# Designing a minibinder for ribosomal protein bS20

Our target was small ribosomal subunit protein bS20.

Target sequence: MANIKSQLKRIKTNRKATERNKAVKSEVKTAVRRFREAAAEGNGEKVTEALKVASKKLDKAVSKGVIHQNQAANKKSAMAKKAASL

Starting binder: DDDDDDIDDFLDDLFDIFEIAINVLAKRSGGRHARLVRRLRRLLRRFFARAATASRSGKRRIIRILIRLIAGIAAALEGDDAALEEAIDEAEAS

Computed backbone of the complex, before any changes:
């Protein structure tokens, strides 16, 4: 009973962290795309604003640990997923 | 492996943004920032080459440097050249 309950808690925690990281990564991807589009249009004020937004989203991703994850949660999820695909 | 794919994808996006931002700065300044642009292009080549063989922690350090350089370029586009020079100095010391 206690082992199963502990394992279920870990699985739920891993999924929640992964979903939050996905949202932050999606925000970064959107900001990058808008910057690329603004640059292609040649609008200098739009490019500067889009670059500022992208910079803020990138800082957020780093500070929330989306990139710098030594947390066991993400590695356990990646290992479980890889094992299932073998 | 999922984490490794995410860091490489993010790093690719950063290099793309950095390169585009450098070109924007070069075009908008009409040569005023020529020295800074040359230093930025050298940094792009240096960190791109370093990233190809970097460990995961090395890639994270490069990401942080690139983010500061990108923020510096945004500041320079708004007239704050000192912020960009500081970011370049830090990157060159890395």
């Amino acid at each position: 009973m206690a082992n199963i309950k502990s394992q279920l808690k870990r699985i739920k925690t891993n999924r929640k962290a992964t979903e939050r990281n996905k949202a932050v990564k999606s925000e970064v991807k959107t900001a990058v795309r808008r910057f690329r589009e603004a640059a292609a249009e040649g609008n200098g004020e739009k490019v500067t604003e889009a670059l500022k937004v992208a910079s803020k989203k990138l800082d957020k991703a780093v500070s929330k640990g989306v990139i710098h994850q030594n947390q066991a949660a993400n590695k356990k999820s990646a290992m479980a997923k890889k094992a299932a695909s073998l | 492996d999922d984490d490794d794919d995410d860091i490489d994808d993010f790093l690719d996006d950063l290099f793309d943004i950095f390169e585009i931002a450098i070109n924007v700065l070069a075009k908008r300044s009409g040569g005023r920032h020529a020295r800074l642009v040359r230093r930025l292009r050298r940094l792009l080549r240096r960190f791109f080459a370093r990233a190809a063989t970097a460990s995961r922690s090395g890639k994270r350090r490069i990401i942080r440097i690139l983010i500061r350089l990108i923020a510096g370029i945004a500041a320079a586009l708004e007239g704050d050249d000192a912020a960009l020079e500081e970011a370049i100095d830090e990157a060159e010391a890395s």

All the structures and binding effects here were computed, not measured, and may be mistaken.

## D2E/F10M/D16E/I17V

We began at the binder's N-terminal end. D2 had no steady partner, F10 lay against the target's V28, L58 and I67, D16 paired with its R36, and I17 touched its V32 and F35.

Predicted binding after these replacements remained comparable, so the starting design stayed our template. In a shifted pose, E16 and V17 kept the same partners, while M10 moved to target A61. Conserving charge and hydrophobicity probably softened the changes.

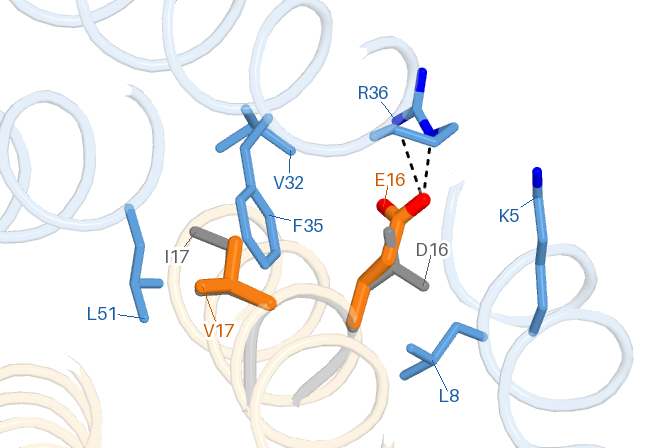
I17V and D16E with target V32, F35 and R36; old side chains are gray, new ones orange and target residues blue. Each close-up shows one of several predicted models, with close polar atoms joined by dashes; only those that persist from model to model count as bonds in the text.

## D9E/R60Q/I63V/E78Y

Binder D9 and E78 formed salt bridges with target K29 and K52, respectively. R60 hydrogen-bonded to target H68 and, like I63, touched target I67.

For this variant, predicted affinity fell relative to the template. No reliable pose emerged, so lost charge pairing or packing was only a possible explanation.

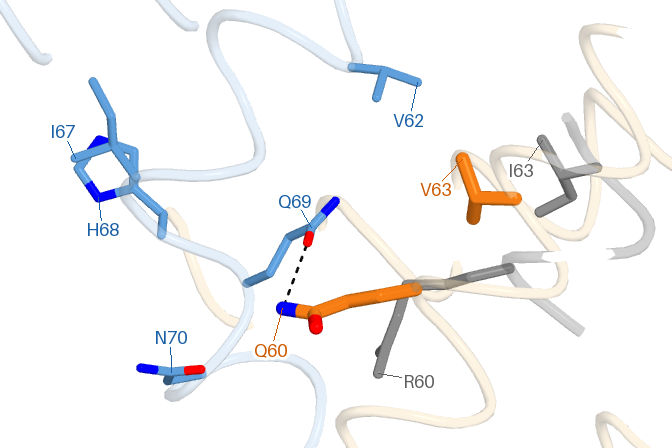
R60Q and I63V with target V62, I67 and H68.

## D9E/A52R/I67L

This step revisited D9, the partner of target K29, along with A52, which had no lasting contact, and the binder's I67, which rested on target L58.

The combination was likely neutral for binding, and we kept the template. E9 preserved the salt bridge and L67 reached both L58 and V62 on the target, but some first-helix packing disappeared, perhaps offsetting the gain.

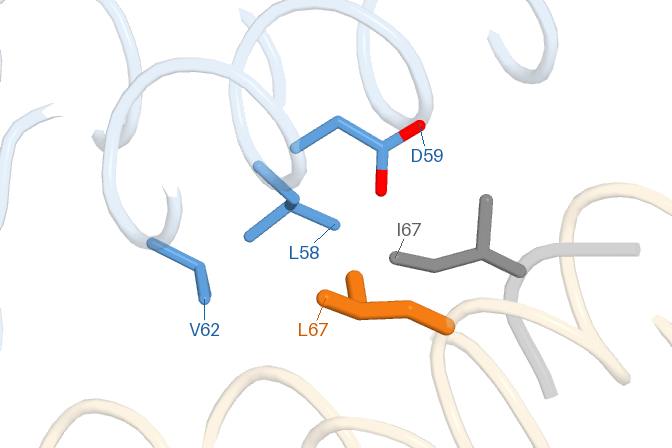
I67L with target L58, D59 and V62.

## D3H/D9T/I17L

Binder D3 had no regular partner, D9 paired with target K29, and I17 sat against target V32 and F35.

Modelled binding deteriorated, and the variant could not be placed with confidence. Threonine gave up a charge and leucine branched differently from isoleucine; either might have mattered.

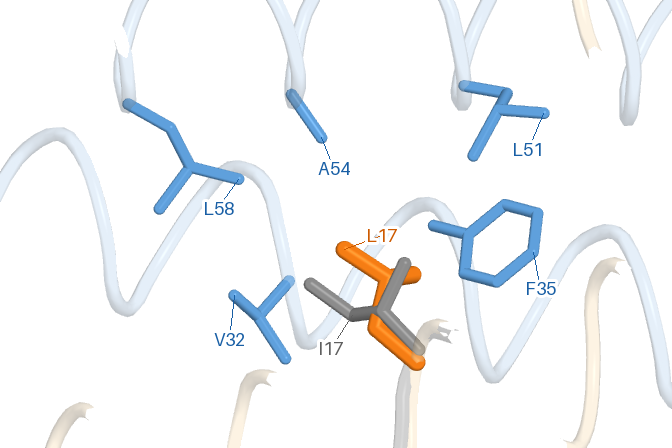
I17L with target V32, F35 and L51.

## D13I/D16E/I17V

Next came D13, which formed a salt bridge with target K29 but also lay against the hydrophobic target V32. With it we changed D16, paired with target R36, and I17, on target V32 and F35.

Predicted affinity rose, and this variant became the template. I13 packed against target V28 and V32, while E16 and V17 held their partners. The pose shifted, adding third-helix contacts and breaking D9's bridge to target K29. Because the other two replacements had appeared in a neutral step, a plausible reason was that isoleucine suited the two valines better than an acid did, although D13I was never tested alone.

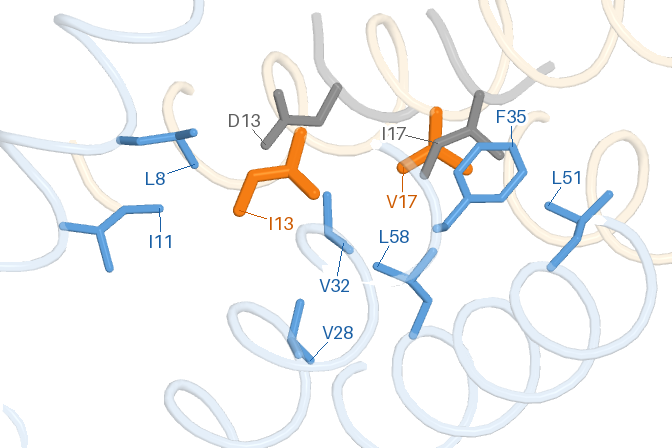
I17V and D13I with target V28, V32 and F35.

## D2Q/D3E/F10M

In the new template, D2 and D3 made no steady contact, and F10 touched target L58 and A61.

These replacements were predicted to be neutral for binding and were not kept. Q2 and E3 found no partners, and M10 settled on target I67 as the pose moved. This patch seemed to accept a flexible hydrophobic side chain as readily as a ring.

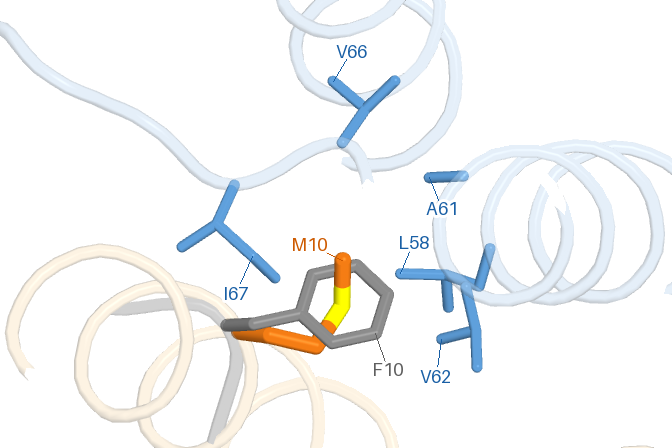
F10M with target L58, A61 and I67.

## D3E/D9E/A74V

Neither D3 nor D9 now engaged the target consistently. A74, on the third helix, sat against target L51.

Computed binding improved, and we carried all three replacements forward. In an altered pose, E3 touched target H68 and N70, E9 bridged to target K25 and K29, and V74 covered target L51 and K52. Longer acids and slightly fuller packing may both have helped, though each glutamate had appeared before without a gain.

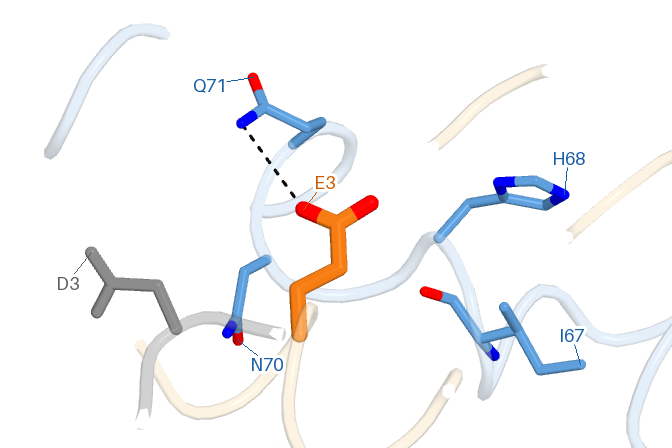
D3E with target H68 and N70.

## D2N/E3N/E16Q

Here three binder acids became amides. D2 grazed target N70, E3 lay on target H68 and N70, and E16 formed the salt bridge with target R36.

Expected affinity stayed level, leaving the template unchanged. N2 had no stable contact, N3 touched target Q69, and Q16 hydrogen-bonded to target R36. Apparently a neutral hydrogen bond could stand in for that charge pair.

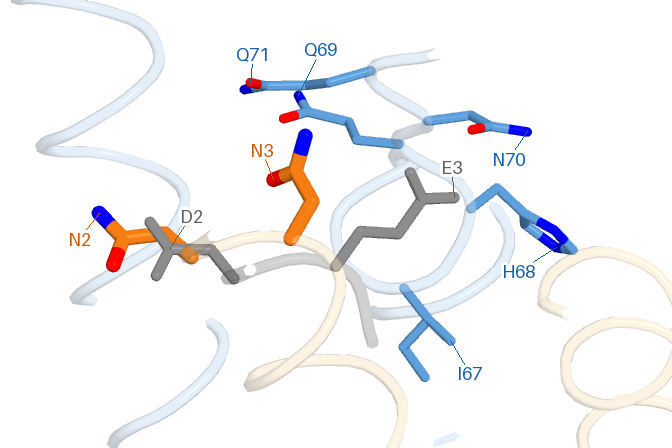
E3N and D2N with target H68, Q69 and N70.

## F10L/I20V/L77S

By now F10 nestled among target K25, A61, V66 and I67. I20 touched target F35, and L77 met target T48.

This set was predicted to be strongly detrimental to binding, and it gave no trustworthy pose. All three side chains shrank and one became polar, so we could suspect a loss of hydrophobic coverage without knowing which site mattered.

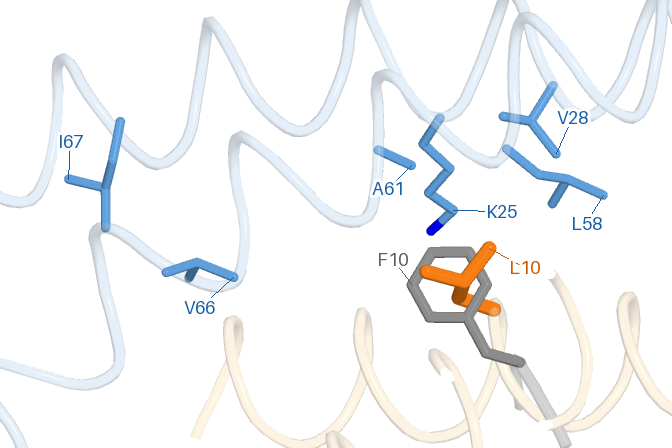
F10L with target K25, A61, V66 and I67.

## F10I/V17W/R28S/I67L

F10 occupied that same patch, and V17 lay on target V32 and F35. R28 hydrogen-bonded to the target's T48 and G44 backbone, while binder I67 touched target L58, D59 and V62.

Predicted binding deteriorated sharply. There was no dependable pose to inspect, but tryptophan may have been too bulky for a site that had accommodated valine and isoleucine.

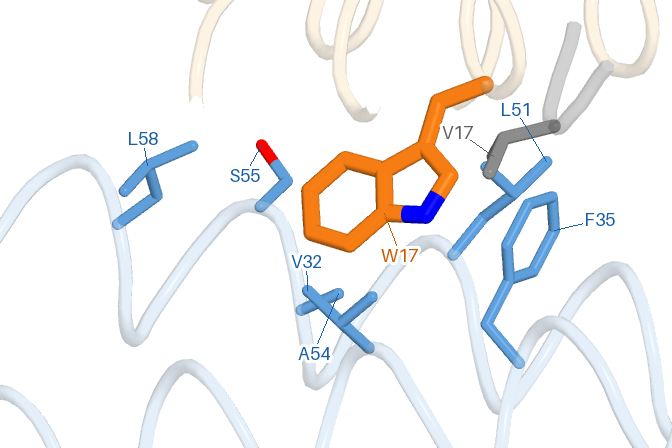
V17W with target V32, F35, L51 and L58.

## F10M/R28L/I67L/A71Q

We returned to binder F10, around target A61 and V66; R28, at target G44 and T48; and I67, on target L58, D59 and V62. The fourth residue, A71, just brushed target S55.

For this variant, computed affinity rose, and it became the template. M10 packed against target V62, and L28 stayed on target G44 without arginine's hydrogen bonds. L67 kept its partners, and Q71 lightly touched target S55 and D59. Elsewhere, V17 gained target L58 and V24 gained target F35, though other contacts lapsed, including I13 with target V32. The benefit may have come from a better overall hydrophobic fit, with no single replacement clearly responsible.

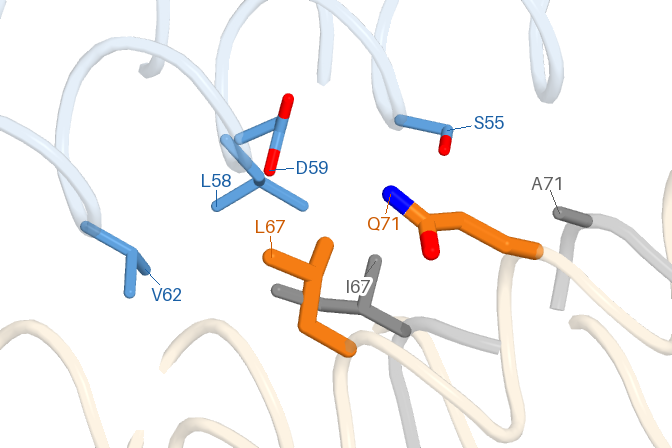
I67L and A71Q with target S55, L58, D59 and V62.

## E9Q/I20F/A21I/L67A

E9 paired with target K29, I20 touched target F35, and A21 faced target L51. L67 spanned target L58, D59 and V62.

Together, these replacements were likely very detrimental to binding, and no convincing pose was found. Enlarging two side chains on the first helix while trimming one on the third may have spoiled the shape of the binding face.

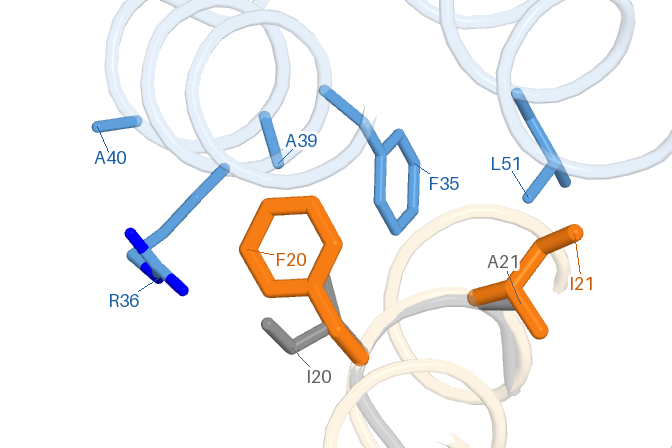
I20F and A21I with target F35, A39 and L51.

## E3R/E16S/V74M

In this template E3 had no steady partner. E16 paired with target R36, and V74 rested on target L51 and K52.

Modelled binding deteriorated greatly. Neither R3 nor S16 held a contact, so the salt bridge was gone, with no hydrogen bond of the kind glutamine had offered. M74 extended to target S55, while V24 lost target F35 and L77 lost target T48. Serine was probably too short, and methionine may have disturbed the packing.

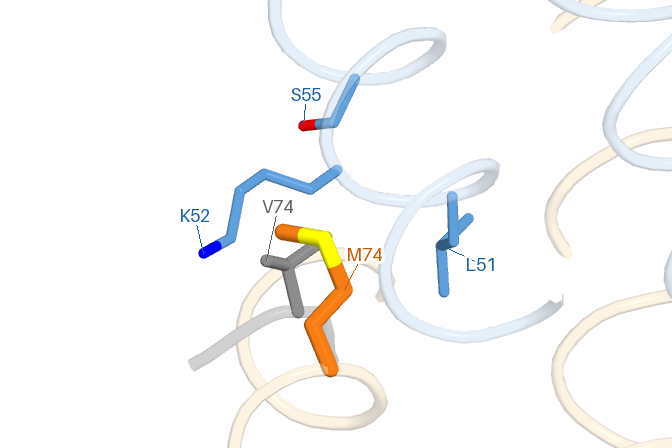
V74M with target L51, K52 and S55.

## E16W/K27H/R64W/E78Y

Binder E16 and E78 formed salt bridges with target R36 and K52, respectively. K27 skimmed target G42, and R64 leaned on target V66.

Predicted affinity fell far below the template's. H27 made no steady contact, yet W16 packed against the target's V32 and R36, W64 against its V62, S63 and V66, and Y78 against its T48 and K52, with a hydrogen bond to its E49. The added aromatic contact apparently could not make up for the lost salt bridges.

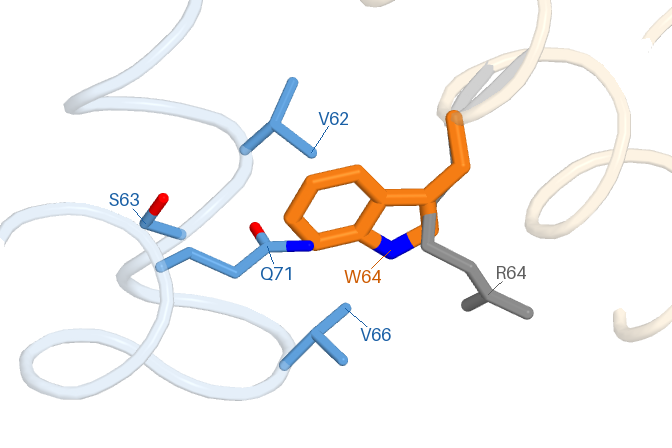
R64W with target V62, S63 and V66.

## K27R/A52R/E86A

K27 only just reached target G42, while A52 and E86, on the binder's second and fourth helices, had no lasting contacts.

This step was likely neutral for binding, and the template stood. R27 gained a hydrogen bond to the backbone of target A39, perhaps too exposed to water to add much. R52 and A86 stayed unengaged.

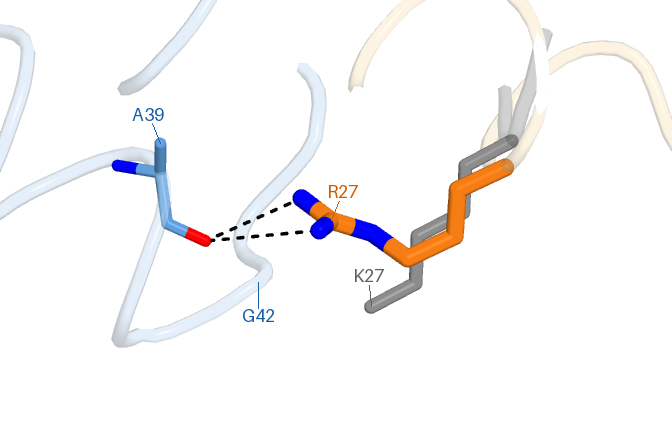
K27R with target A39 and G42.

## E19A/A49R/E86A

None of the binder's E19, A49 and E86 touched the target consistently.

Predicted binding remained comparable, and we retained the template. The pose shifted and I70 regained target L51, but the new side chains found no partners, which probably explained the lack of effect.

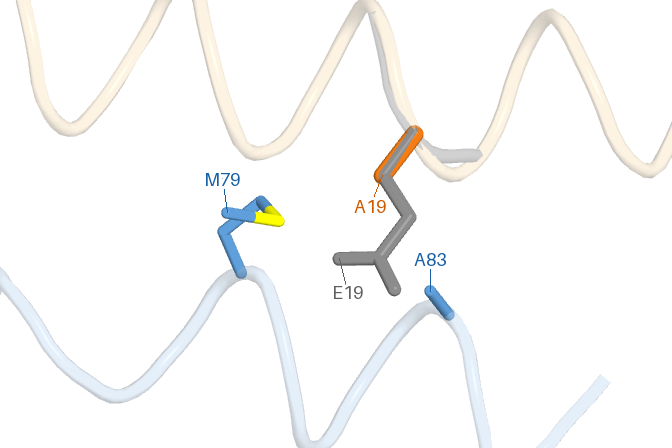
E19A with target M79 and A83.

## D3E/D9E/F10M/D13I/D16E/I17V/R28L/I67L/A71Q/A74V together

Our best design carried these ten replacements. Its predicted binding was far better than the starting design's, and its interface was modelled with confidence.

Final binder: DDEDDDIDEMLDILFEVFEIAINVLAKLSGGRHARLVRRLRRLLRRFFARAATASRSGKRRIIRILLRLIQGIVAALEGDDAALEEAIDEAEAS

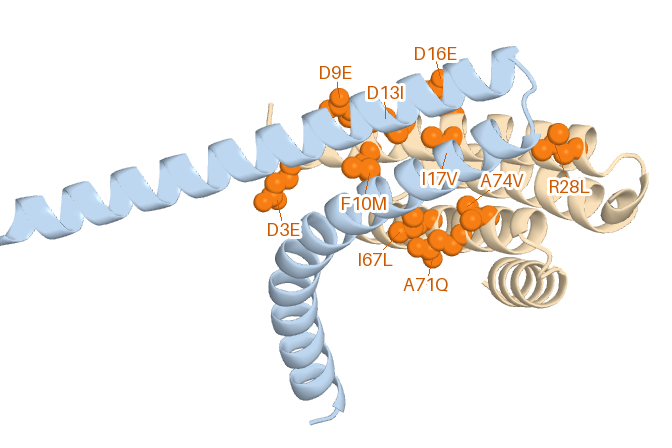
The whole final complex, with the target pale blue, the binder pale orange and side chains that differ from the start as orange spheres.

So what did this target want? The predictions favored a hydrophobic face of modest side chains across the binder's first and third helices. I13, L14, V17, I20 and V24 covered the target's V28, V32, F35, V47 and L58. Small A21 and V74 met target L51, M10 and L67 met target V62, and L28 and L77 extended the face to target G44 and T48. Position 10 accepted either phenylalanine or methionine.

Around that face, the predictions favored acids at binder positions 6, 9, 16 and 78, opposite target K25, K29, R36 and K52, although glutamine also served at 16.

Because replacements always came in groups, the warnings were tentative. The predictions argued against added bulk at binder positions 17, 20 and 21, methionine at 74, very small side chains at 67 and 77, serine at 16, and aromatic rings in place of the acids at 16 and 78.